Side-chain substitutions in an antibody Fv against an Rha family transcriptional regulator

A surface that mixes charged side chains, nonpolar groups and loop backbone poses a problem of compensation: a binder must displace water while replacing the hydrogen bonds that water supplies. An antibody Fv meets such a surface here, on an Rha family transcriptional regulator from Enterobacterales. All structures and binding outcomes described below are computational predictions rather than measurements.

The target sequence, possibly a single domain, is: MSIEILQRAIDALGSTKKFAEQLGISEQAVGRWKNKYKGIVPSGRVLHVAAISGISPHELRPDLYPNPTDGLPADQQNISTNI

The starting Fv is: VH: QVQLVQSGAEVKKPGSSVKVSCKASGGSIRHTIVGWVRQAPGQGLEWVGSVKVARGKTNYARKFQGRVTITADKSSNIAYMELTSLRFEDTAVYYCARGGQLIPSPPIPTGGGGGEVWGQGTTVTVSS VL: QSALTQPPSASGSPGQSVTISCTGTYNDIEDDDDLSWYQQHAGKVPKLMIFELDQRPSGVPDRFSGSKSGNTASLTVSGLQAEDEADYYCSSGNYVIKVYVFGGGTKLTVL

Co-folded model of the target and the binder:
């Protein structure tokens, strides 16, 4: 669920305050993402949230980043798997 | 720096069609939302519709439903708006925009993380 | 189809404050916080001044502020300057019917 994914991103930064500070936005804006937008991260914020939280763009916005590696840095798109 | 460059002005007859292009440079549109807004002479801004580029999902204003088709070509980095059955009242400047508040559903664009980018506008004149 | 109602004009003197209202027909604003404000000078493309109700994009002066009370949003321009003379549009998304709308616009004159 989008709300659960957003909360994981917030928890990765330790608090809503720290999360908002890293993005350069208010805690009220983050509250709106959670409560009014039902956990949907605005499209222009997705890559920044991914970078600071470790949550992939695909997990944050699968409608915009349909493939699991979409929006990841090039070196992460070639992560080898154990065969 | 992302820029949106639109195709040139068009003069069309009533009943014909127009297809306006919007080419992005300095960044991919693949994972973005492209919206279209028009403005008739001396009038306000009017939302036409939008496309979520990755999967091609569109939403159109009710007044344009059935006459407008918005598409995007991920490989060429170009979005398009085609308006058919043109009328005199379709005379307007047509803008494309990326990352703005031009879509009705999540995601909600923000100017803080990447900014809203507008094309320069394309004048479409419908004249007999 | 949703509508956003703005006064057709507003005015103020240099250094004063002016508030431009934007009222929804239904619960368009009260139920949805993706309201934006755009500035448009004559012959120019629109410029986003406020997004997500009260957020300023980088480079927009803090004398531009947004707020909401019930189904009415407000743009307040304090410390009016001559260059603030422009048309101002509110806009909002309706998540239920998946459309976006602009208000009719307000022409701000700096006296």
């Amino acid at each position: 669920m989008s709300i659960e994914i957003l909360q994981r991103a917030i928890d990765a930064l330790g608090s809503t305050k720290k999360f908002a500070e890293q993005l350069g936005i208010s805690e009220q804006a983050v509250g709106r993402w959670k409560n009014k937008y039902k956990g949907i991260v605005p499209s222009g914020r997705v890559l920044h949230v991914a970078a600071i939280s470790g949550i992939s763009p695909h997990e944050l916005r699968p409608d915009l980043y349909p493939n699991p590696t979409d929006g990841l840095p090039a070196d992460q798109q070639n992560i080898s798997t154990n065969i | 720096q992302v820029q949106l460059v639109q195709s040139g002005a068009e003069v069309k007859k009533p009943g014909s069609s127009v297809k306006v292009s919007c080419k992005a440079s300095g960044g991919s549109i693949r994972h973005t939302i492209v919206g279209w807004v028009r403005q008739a002479p001396g009038q306000g801004l009017e939302w036409v519709g939008s496309v979520k580029v990755a999967r091609g999902k569109t939403n159109y204003a009710r007044k344009f439903q059935g006459r407008v088709t918005i598409t995007a070509d991920k490989s060429s980095n170009i979005a398009y708006m085609e308006l058919t059955s043109l009328r005199f009242e379709d005379t307007a400047v047509y803008y494309c925009a990326r990352g703005g508040q031009l879509i009705p559903s999540p995601p909600i664009p923000t100017g803080g993380g990447g900014g809203e980018v507008w094309g320069q506008g394309t004048t479409v004149t419908v004249s007999s | 189809q949703s509508a956003l109602t703005q006064p057709p004009s507003a005015s103020g003197s240099p250094g004063q404050s002016v508030t431009i209202s934007c009222t929804g027909t239904y619960n368009d604003i009260e139920d949805d916080d993706d309201l934006s404000w755009y500035q448009q000078h004559a012959g120019k493309v629109p410029k986003l001044m406020i997004f997500e109700l009260d957020q300023r994009p980088s480079g927009v002066p803090d004398r531009f502020s947004g707020s909401k009370s019930g189904n009415t949003a407000s743009l307040t321009v304090s410390g009016l300057q001559a260059e603030d003379e422009a048309d101002y549009y509110c806009s909002s998304g309706n998540y239920v019917i998946k459309v976006y709308v602009f208000g009719g616009g307000t022409k701000l004159t700096v006296l």

Numbering is sequential along each chain and follows no antibody convention. At the outset, heavy-chain H31, I33, K52, A54 and R55 gather around the target loop spanning R61 to D70, while light-chain D33 and E52 meet the helix bearing target R32 and Y37. Each mutant derives from the working design, the best found up to that point.

1. Against the starting design, the mutant carrying heavy-chain T110S and G114M with light-chain E52Q loses heavily on predicted affinity. Of the original residues, only light-chain E52 has a steady contact, a hydrogen bond from its backbone to target R32. Glutamine could keep that bond, and the mutant cannot be placed reliably, so the loss is unexplained.

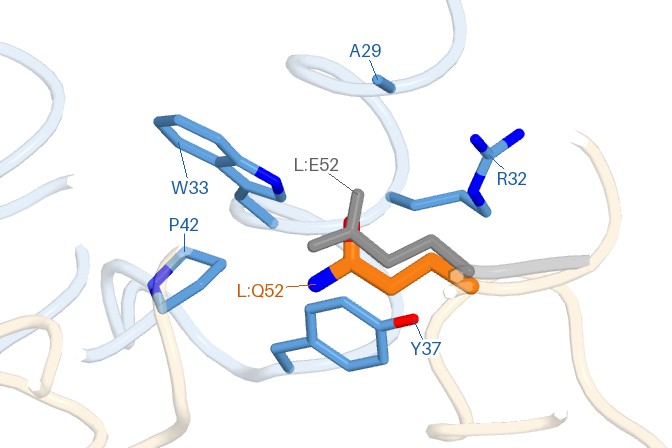
Light-chain E52Q on the earlier pose near target R32 and Y37, with the old side chain gray, the new orange and target residues blue. The close-ups each come from a single predicted structure, whose polar contacts are dashed; the text counts only contacts that most of the models share.

2. The model suggests that heavy-chain H31Y and G99I with light-chain Y95P leave affinity higher than before, and this becomes the working design. Heavy-chain Y31 still rests against target Y65 and D70, but trades a hydrogen bond to the L64 backbone for one to D70. Heavy-chain I99 grazes target S43, and light-chain P95 gains packing against target Y37. The pose shifts, and heavy-chain Q101 now hydrogen-bonds to the backbone of target S43 and L47. Satisfying that backbone may help, although no substitution can be credited alone.

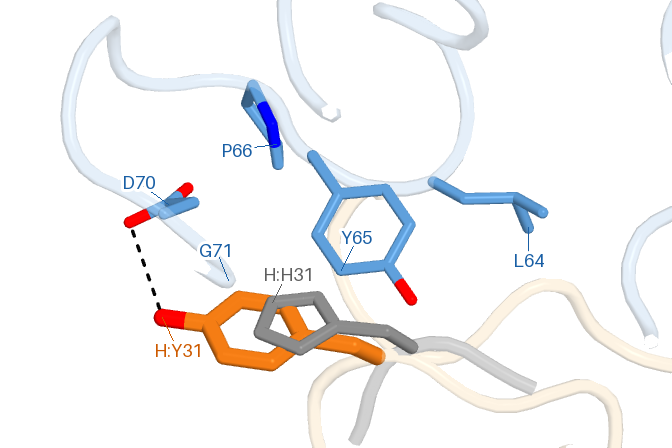
Heavy-chain H31Y beside target L64, Y65 and D70.

3. With heavy-chain Y31N, G100S and Q101L, affinity is expected to decrease. Heavy-chain N31 bonds to the target L64 backbone but loses D70, and heavy-chain S100 makes only glancing contact. Leucine lacks glutamine's amide, so the bonds to target S43 and L47 disappear, a plausible source of the decline.

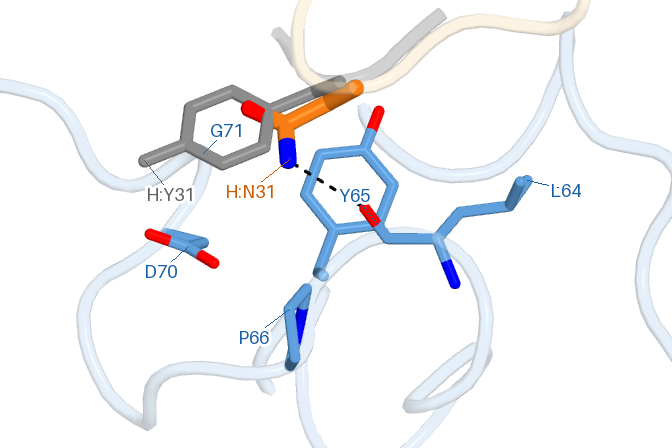
Heavy-chain Y31N beside target L64, Y65 and D70.

4. Heavy-chain L102E with light-chain D33L and E52Y sends predicted binding far below the working design. Beforehand, heavy-chain L102 pairs backbone to backbone with target G44, light-chain D33 brushes target K36 and Y37, and light-chain E52 forms a salt bridge with target R45. No dependable pose emerges, but removing two carboxylates near basic residues may be costly.

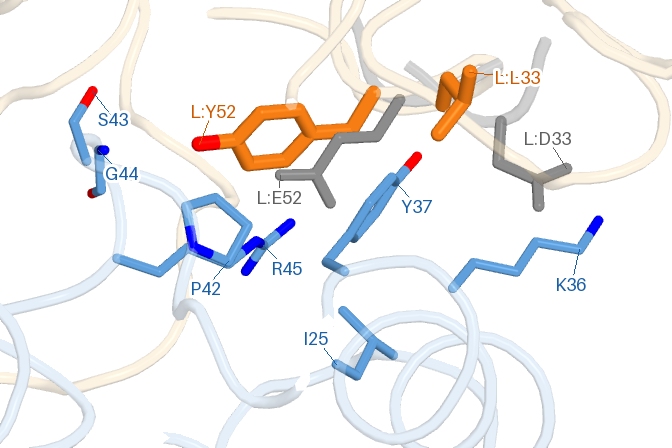
Light-chain E52Y and D33L on the earlier pose, near target K36, Y37 and R45.

5. According to the prediction, heavy-chain Y31H and L102P with light-chain P95Y make the binder worse at holding the target. Heavy-chain H31 resumes its original contacts, and light-chain Y95 lies against target Y37 and P42. In the shifted pose, however, heavy-chain positions 101 and 102 lose their bonds to target S43 and G44. Proline, which restricts the backbone and has no amide hydrogen, may disrupt this pairing.

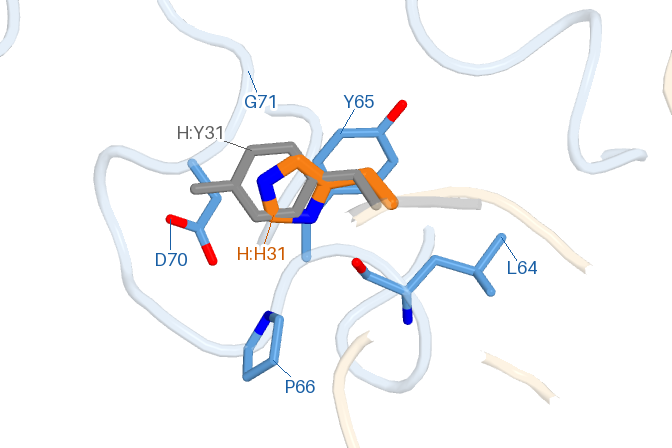
Heavy-chain Y31H beside target L64, Y65 and D70.

6. For heavy-chain A54L and Q101M, the computed verdict is a severely impaired binder. Heavy-chain A54 originally fits against target P66, where leucine may be too large, and methionine cannot reproduce glutamine's bonds to target S43 and L47. Without a trustworthy pose, both explanations remain inferences.

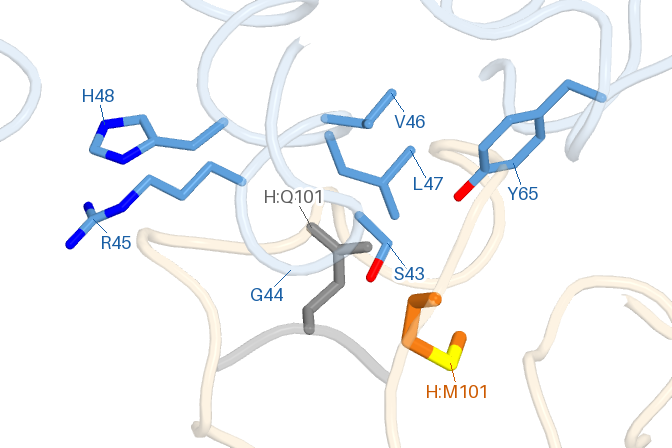
Heavy-chain Q101M on the earlier pose, near target S43, G44 and L47.

7. Against the working design, heavy-chain I108L with light-chain E30R and Q55A loses greatly on predicted affinity. Heavy-chain I108 has no persistent contact, while light-chain E30 skims target K36 and light-chain Q55 skims target G24 and R45. The new arginine might repel the lysine, but the mutant's placement is uncertain and such faint contacts explain little.

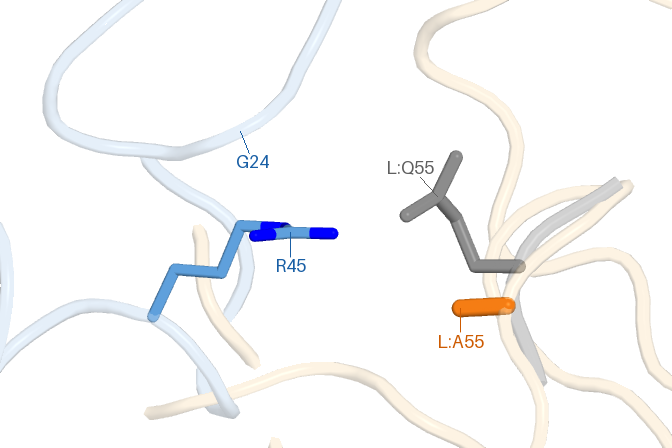
Light-chain Q55A on the earlier pose, near target G24 and R45.

8. Modelling suggests that heavy-chain Y31R and R55T with light-chain P95M leave affinity much lower. All three replaced residues touch the target: the tyrosine at Y65 and D70, the arginine at P66 and the P62 backbone, and the proline at Y37. Disturbing them together may be why no convincing complex is found.

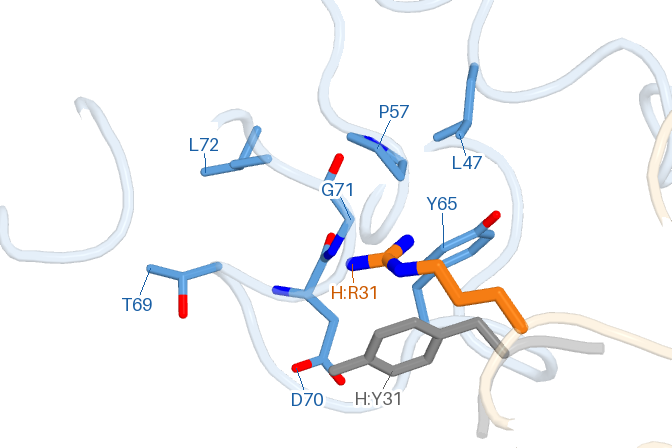
Heavy-chain Y31R on the earlier pose, near target Y65 and D70.

9. Given heavy-chain I33P with light-chain P95G and V96L, affinity is expected to fall sharply. The original residues make nonpolar contacts with target L64, Y37 and I40, respectively. The new arrangement is unresolved, but adding one proline and removing another could reshape the loops that present these side chains.

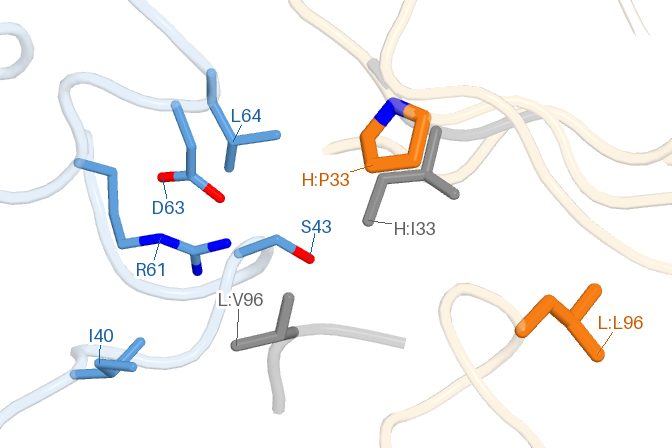
Heavy-chain I33P and light-chain V96L near target I40 and L64.

10. Heavy-chain L102I and P109L with light-chain D34S bring modelled binding steeply down. In the working design, these positions respectively bond to the target G44 backbone and lean on target H48 and Y37. The mutant has no reliable pose; branching near the backbone and the loss of proline may alter the third heavy-chain loop.

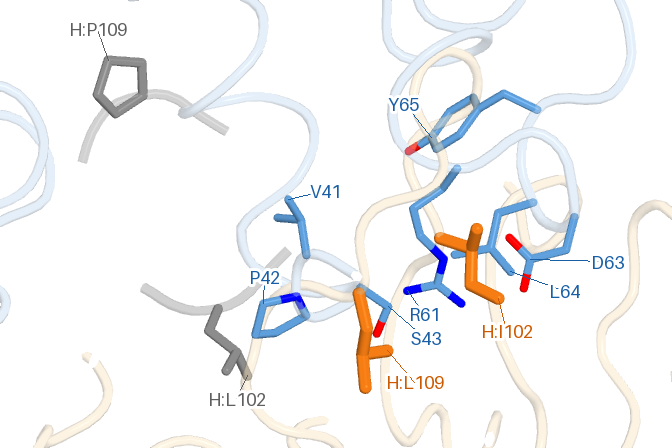
Heavy-chain P109L and L102I on the earlier pose, near target S43, L64 and Y65.

11. The prediction is that heavy-chain Y31D and I108V with light-chain D33S make the binder far worse at holding the target. Aspartate removes the ring lying against target Y65 and brings negative charge toward target D70. Repulsion is plausible, since the other two positions have little or no contact, but no credible pose confirms it.

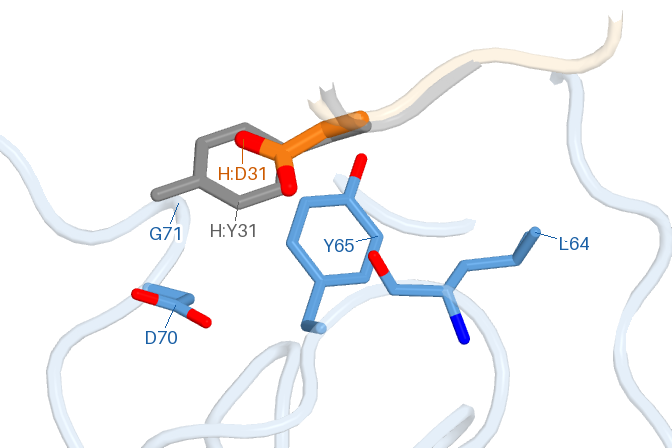
Heavy-chain Y31D on the earlier pose, near target Y65 and D70.

12. The mutant with light-chain D34M and Q55R is computed to be an impaired binder. Methionine keeps the contact with target Y37 and adds P42, while arginine turns a faint contact with target G24 into a hydrogen bond to its backbone. It also places positive charge beside target R45, which may outweigh those gains.

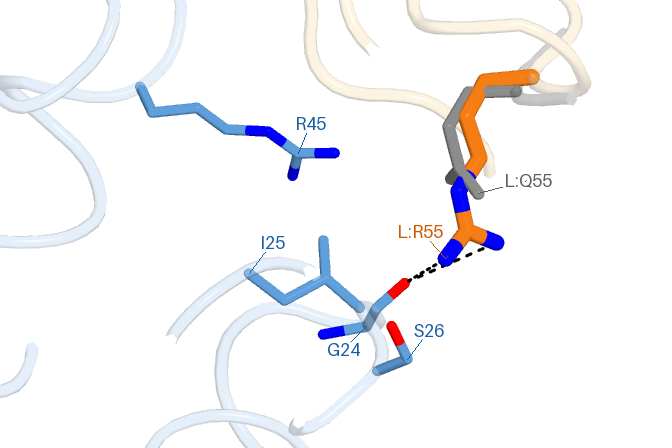
Light-chain Q55R beside target G24 and R45.

13. Compared with the working design, heavy-chain Y31V with I99T loses by a wide margin on predicted affinity. Valine can supply neither tyrosine's broad contact with target Y65 nor its hydrogen bond to D70, whereas heavy-chain I99 has only a marginal contact with target S43 to lose. The mutant's pose is uncertain, and either substitution could contribute.

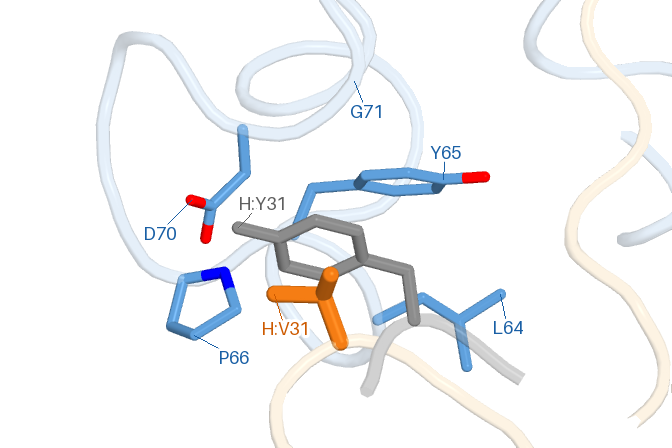
Heavy-chain Y31V beside target Y65 and D70.

14. The model suggests that heavy-chain Y31H and R55K with light-chain E30D leave affinity about where it was, so the working design stands. Histidine preserves packing against target Y65 and D70 while moving its hydrogen bond to the L64 backbone. Lysine keeps target P66 but loses the bond to P62, and the shorter aspartate withdraws from target K36. These losses appear minor or compensated.

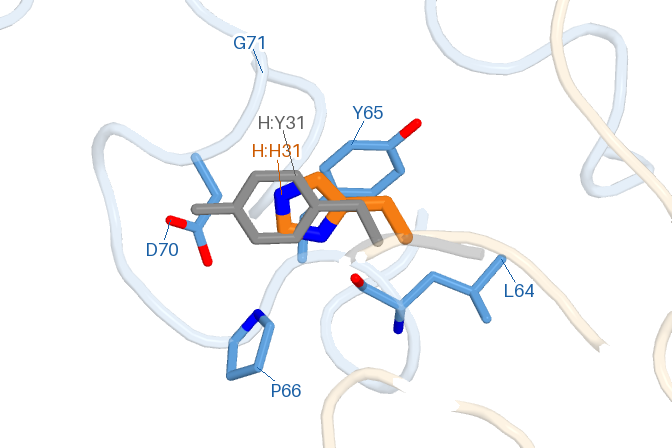
Heavy-chain Y31H beside target L64, Y65 and D70.

15. With heavy-chain Y31H and K52I and light-chain I97T, affinity is expected to increase, and all three are carried forward. Heavy-chain K52 forms a salt bridge with target D63 but sits near the like charge of target R61. Isoleucine gives up both while retaining packing against target D63 and L64, so relief of repulsion may be worth more than the bridge. Histidine again bonds to the target L64 backbone, and light-chain position 97 has no steady contact before or after. The individual effects are not isolated.

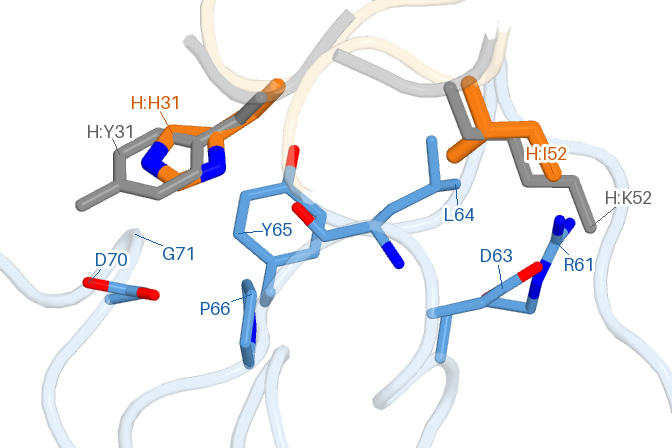
Heavy-chain Y31H and K52I near target R61, D63, L64 and Y65.

16. Heavy-chain P109Y with light-chain D31E moves predicted binding up, giving a new working design. The proline has no lasting contact by this stage, whereas tyrosine lies against target L47, A50, A51 and P57. Heavy-chain I103 also gains target R45 and H48, and heavy-chain S105 gains target L47. Light-chain position 31 only grazes target K36 in either form, so covering the nonpolar patch is the likelier, though unproven, cause.

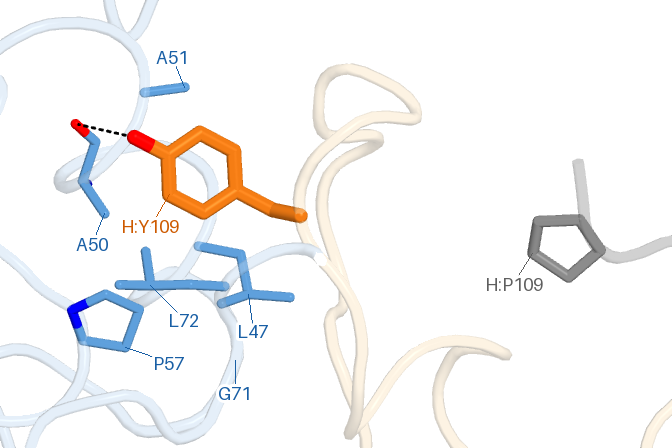
Heavy-chain P109Y on the new pose, near target L47, A50, A51 and P57.

17. According to the prediction, heavy-chain G100N and T110S make the binder much worse at holding the target. The first position loses its light touch on target S43 and G44, and the second its backbone pairing with target G71. Heavy-chain Q101 also loses bonds to target V46 and L47. The loop's shape may depend on glycine's flexibility, threonine's branching or both.

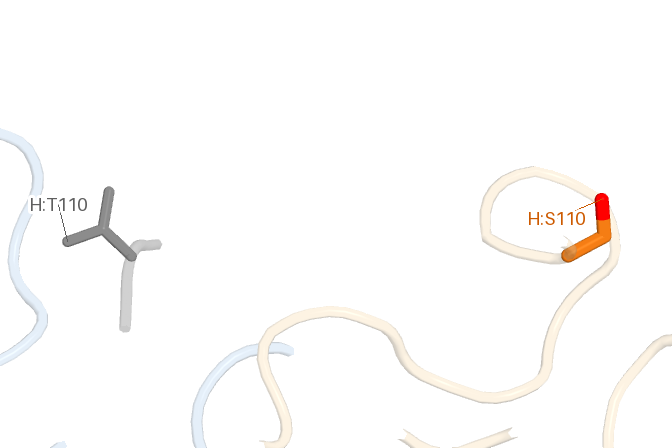
Heavy-chain T110S on the new pose, with no target residue close enough to draw.

18. For heavy-chain I33D with light-chain D33G and N94D, the computed verdict is a greatly weakened binder. Glycine removes the salt bridge that light-chain D33 now makes with target K36. The aspartates introduce charge where neutral residues brush target S43 and L64 or rest against Y37. Stripping water from those charges could be costly, although no secure pose is available.

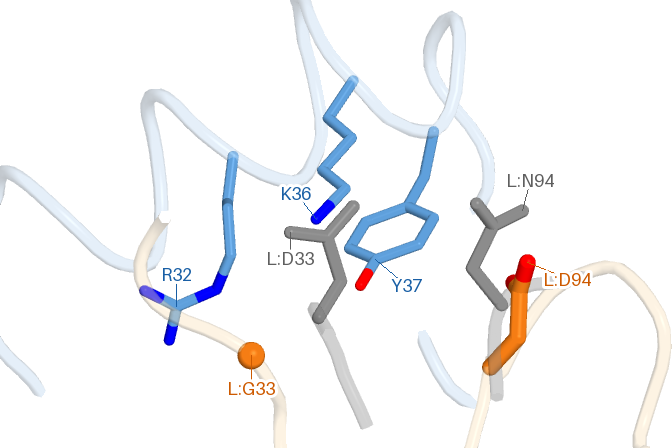
Light-chain D33G and N94D near target R32, K36 and Y37.

The best design overall is mutant 16: VH: QVQLVQSGAEVKKPGSSVKVSCKASGGSIRHTIVGWVRQAPGQGLEWVGSVIVARGKTNYARKFQGRVTITADKSSNIAYMELTSLRFEDTAVYYCARIGQLIPSPPIYTGGGGGEVWGQGTTVTVSS VL: QSALTQPPSASGSPGQSVTISCTGTYNDIEEDDDLSWYQQHAGKVPKLMIFELDQRPSGVPDRFSGSKSGNTASLTVSGLQAEDEADYYCSSGNPVTKVYVFGGGTKLTVL

It differs from the start by heavy-chain K52I, G99I and P109Y and light-chain D31E, Y95P and I97T, with heavy-chain H31 restored. Its interface is modelled with confidence, and its predicted binding is far better than that of the starting Fv.

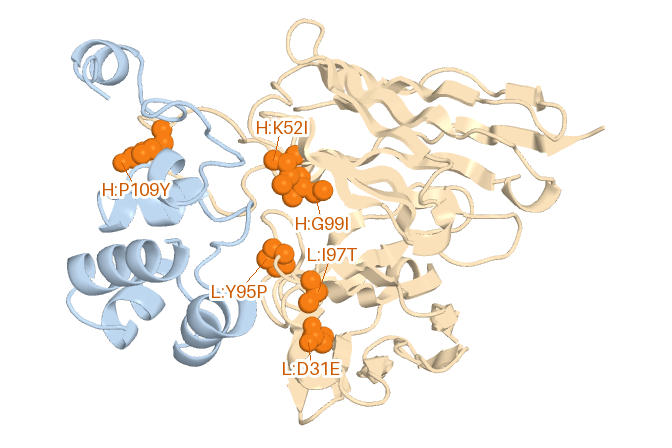
The final complex, with the target pale blue, the binder pale orange and side chains that differ from the start as orange spheres.

The predictions favor a binder that covers this target's nonpolar groups and satisfies its exposed backbone. On the heavy chain, that means histidine or tyrosine at 31 against target Y65, uncharged isoleucine at 52 and small alanine at 54 around target L64, and tyrosine at 109 over target L47, A50, A51 and P57. Heavy-chain Q101 supplies an amide for the backbone of target S43, V46 and L47, while heavy-chain L102 and T110 pair with target G44 and G71. On the light chain, they favor carboxylates at 33 and 52 facing target K36 and R45, with proline at 95 and valine at 96 against target Y37.

Because every mutant combines substitutions, these preferences remain inferences. The predictions argue against placing positive charge beside target R45 or R61, placing negative charge beside target D70, and making even conservative substitutions that may disturb the backbone pairing of the third heavy-chain loop.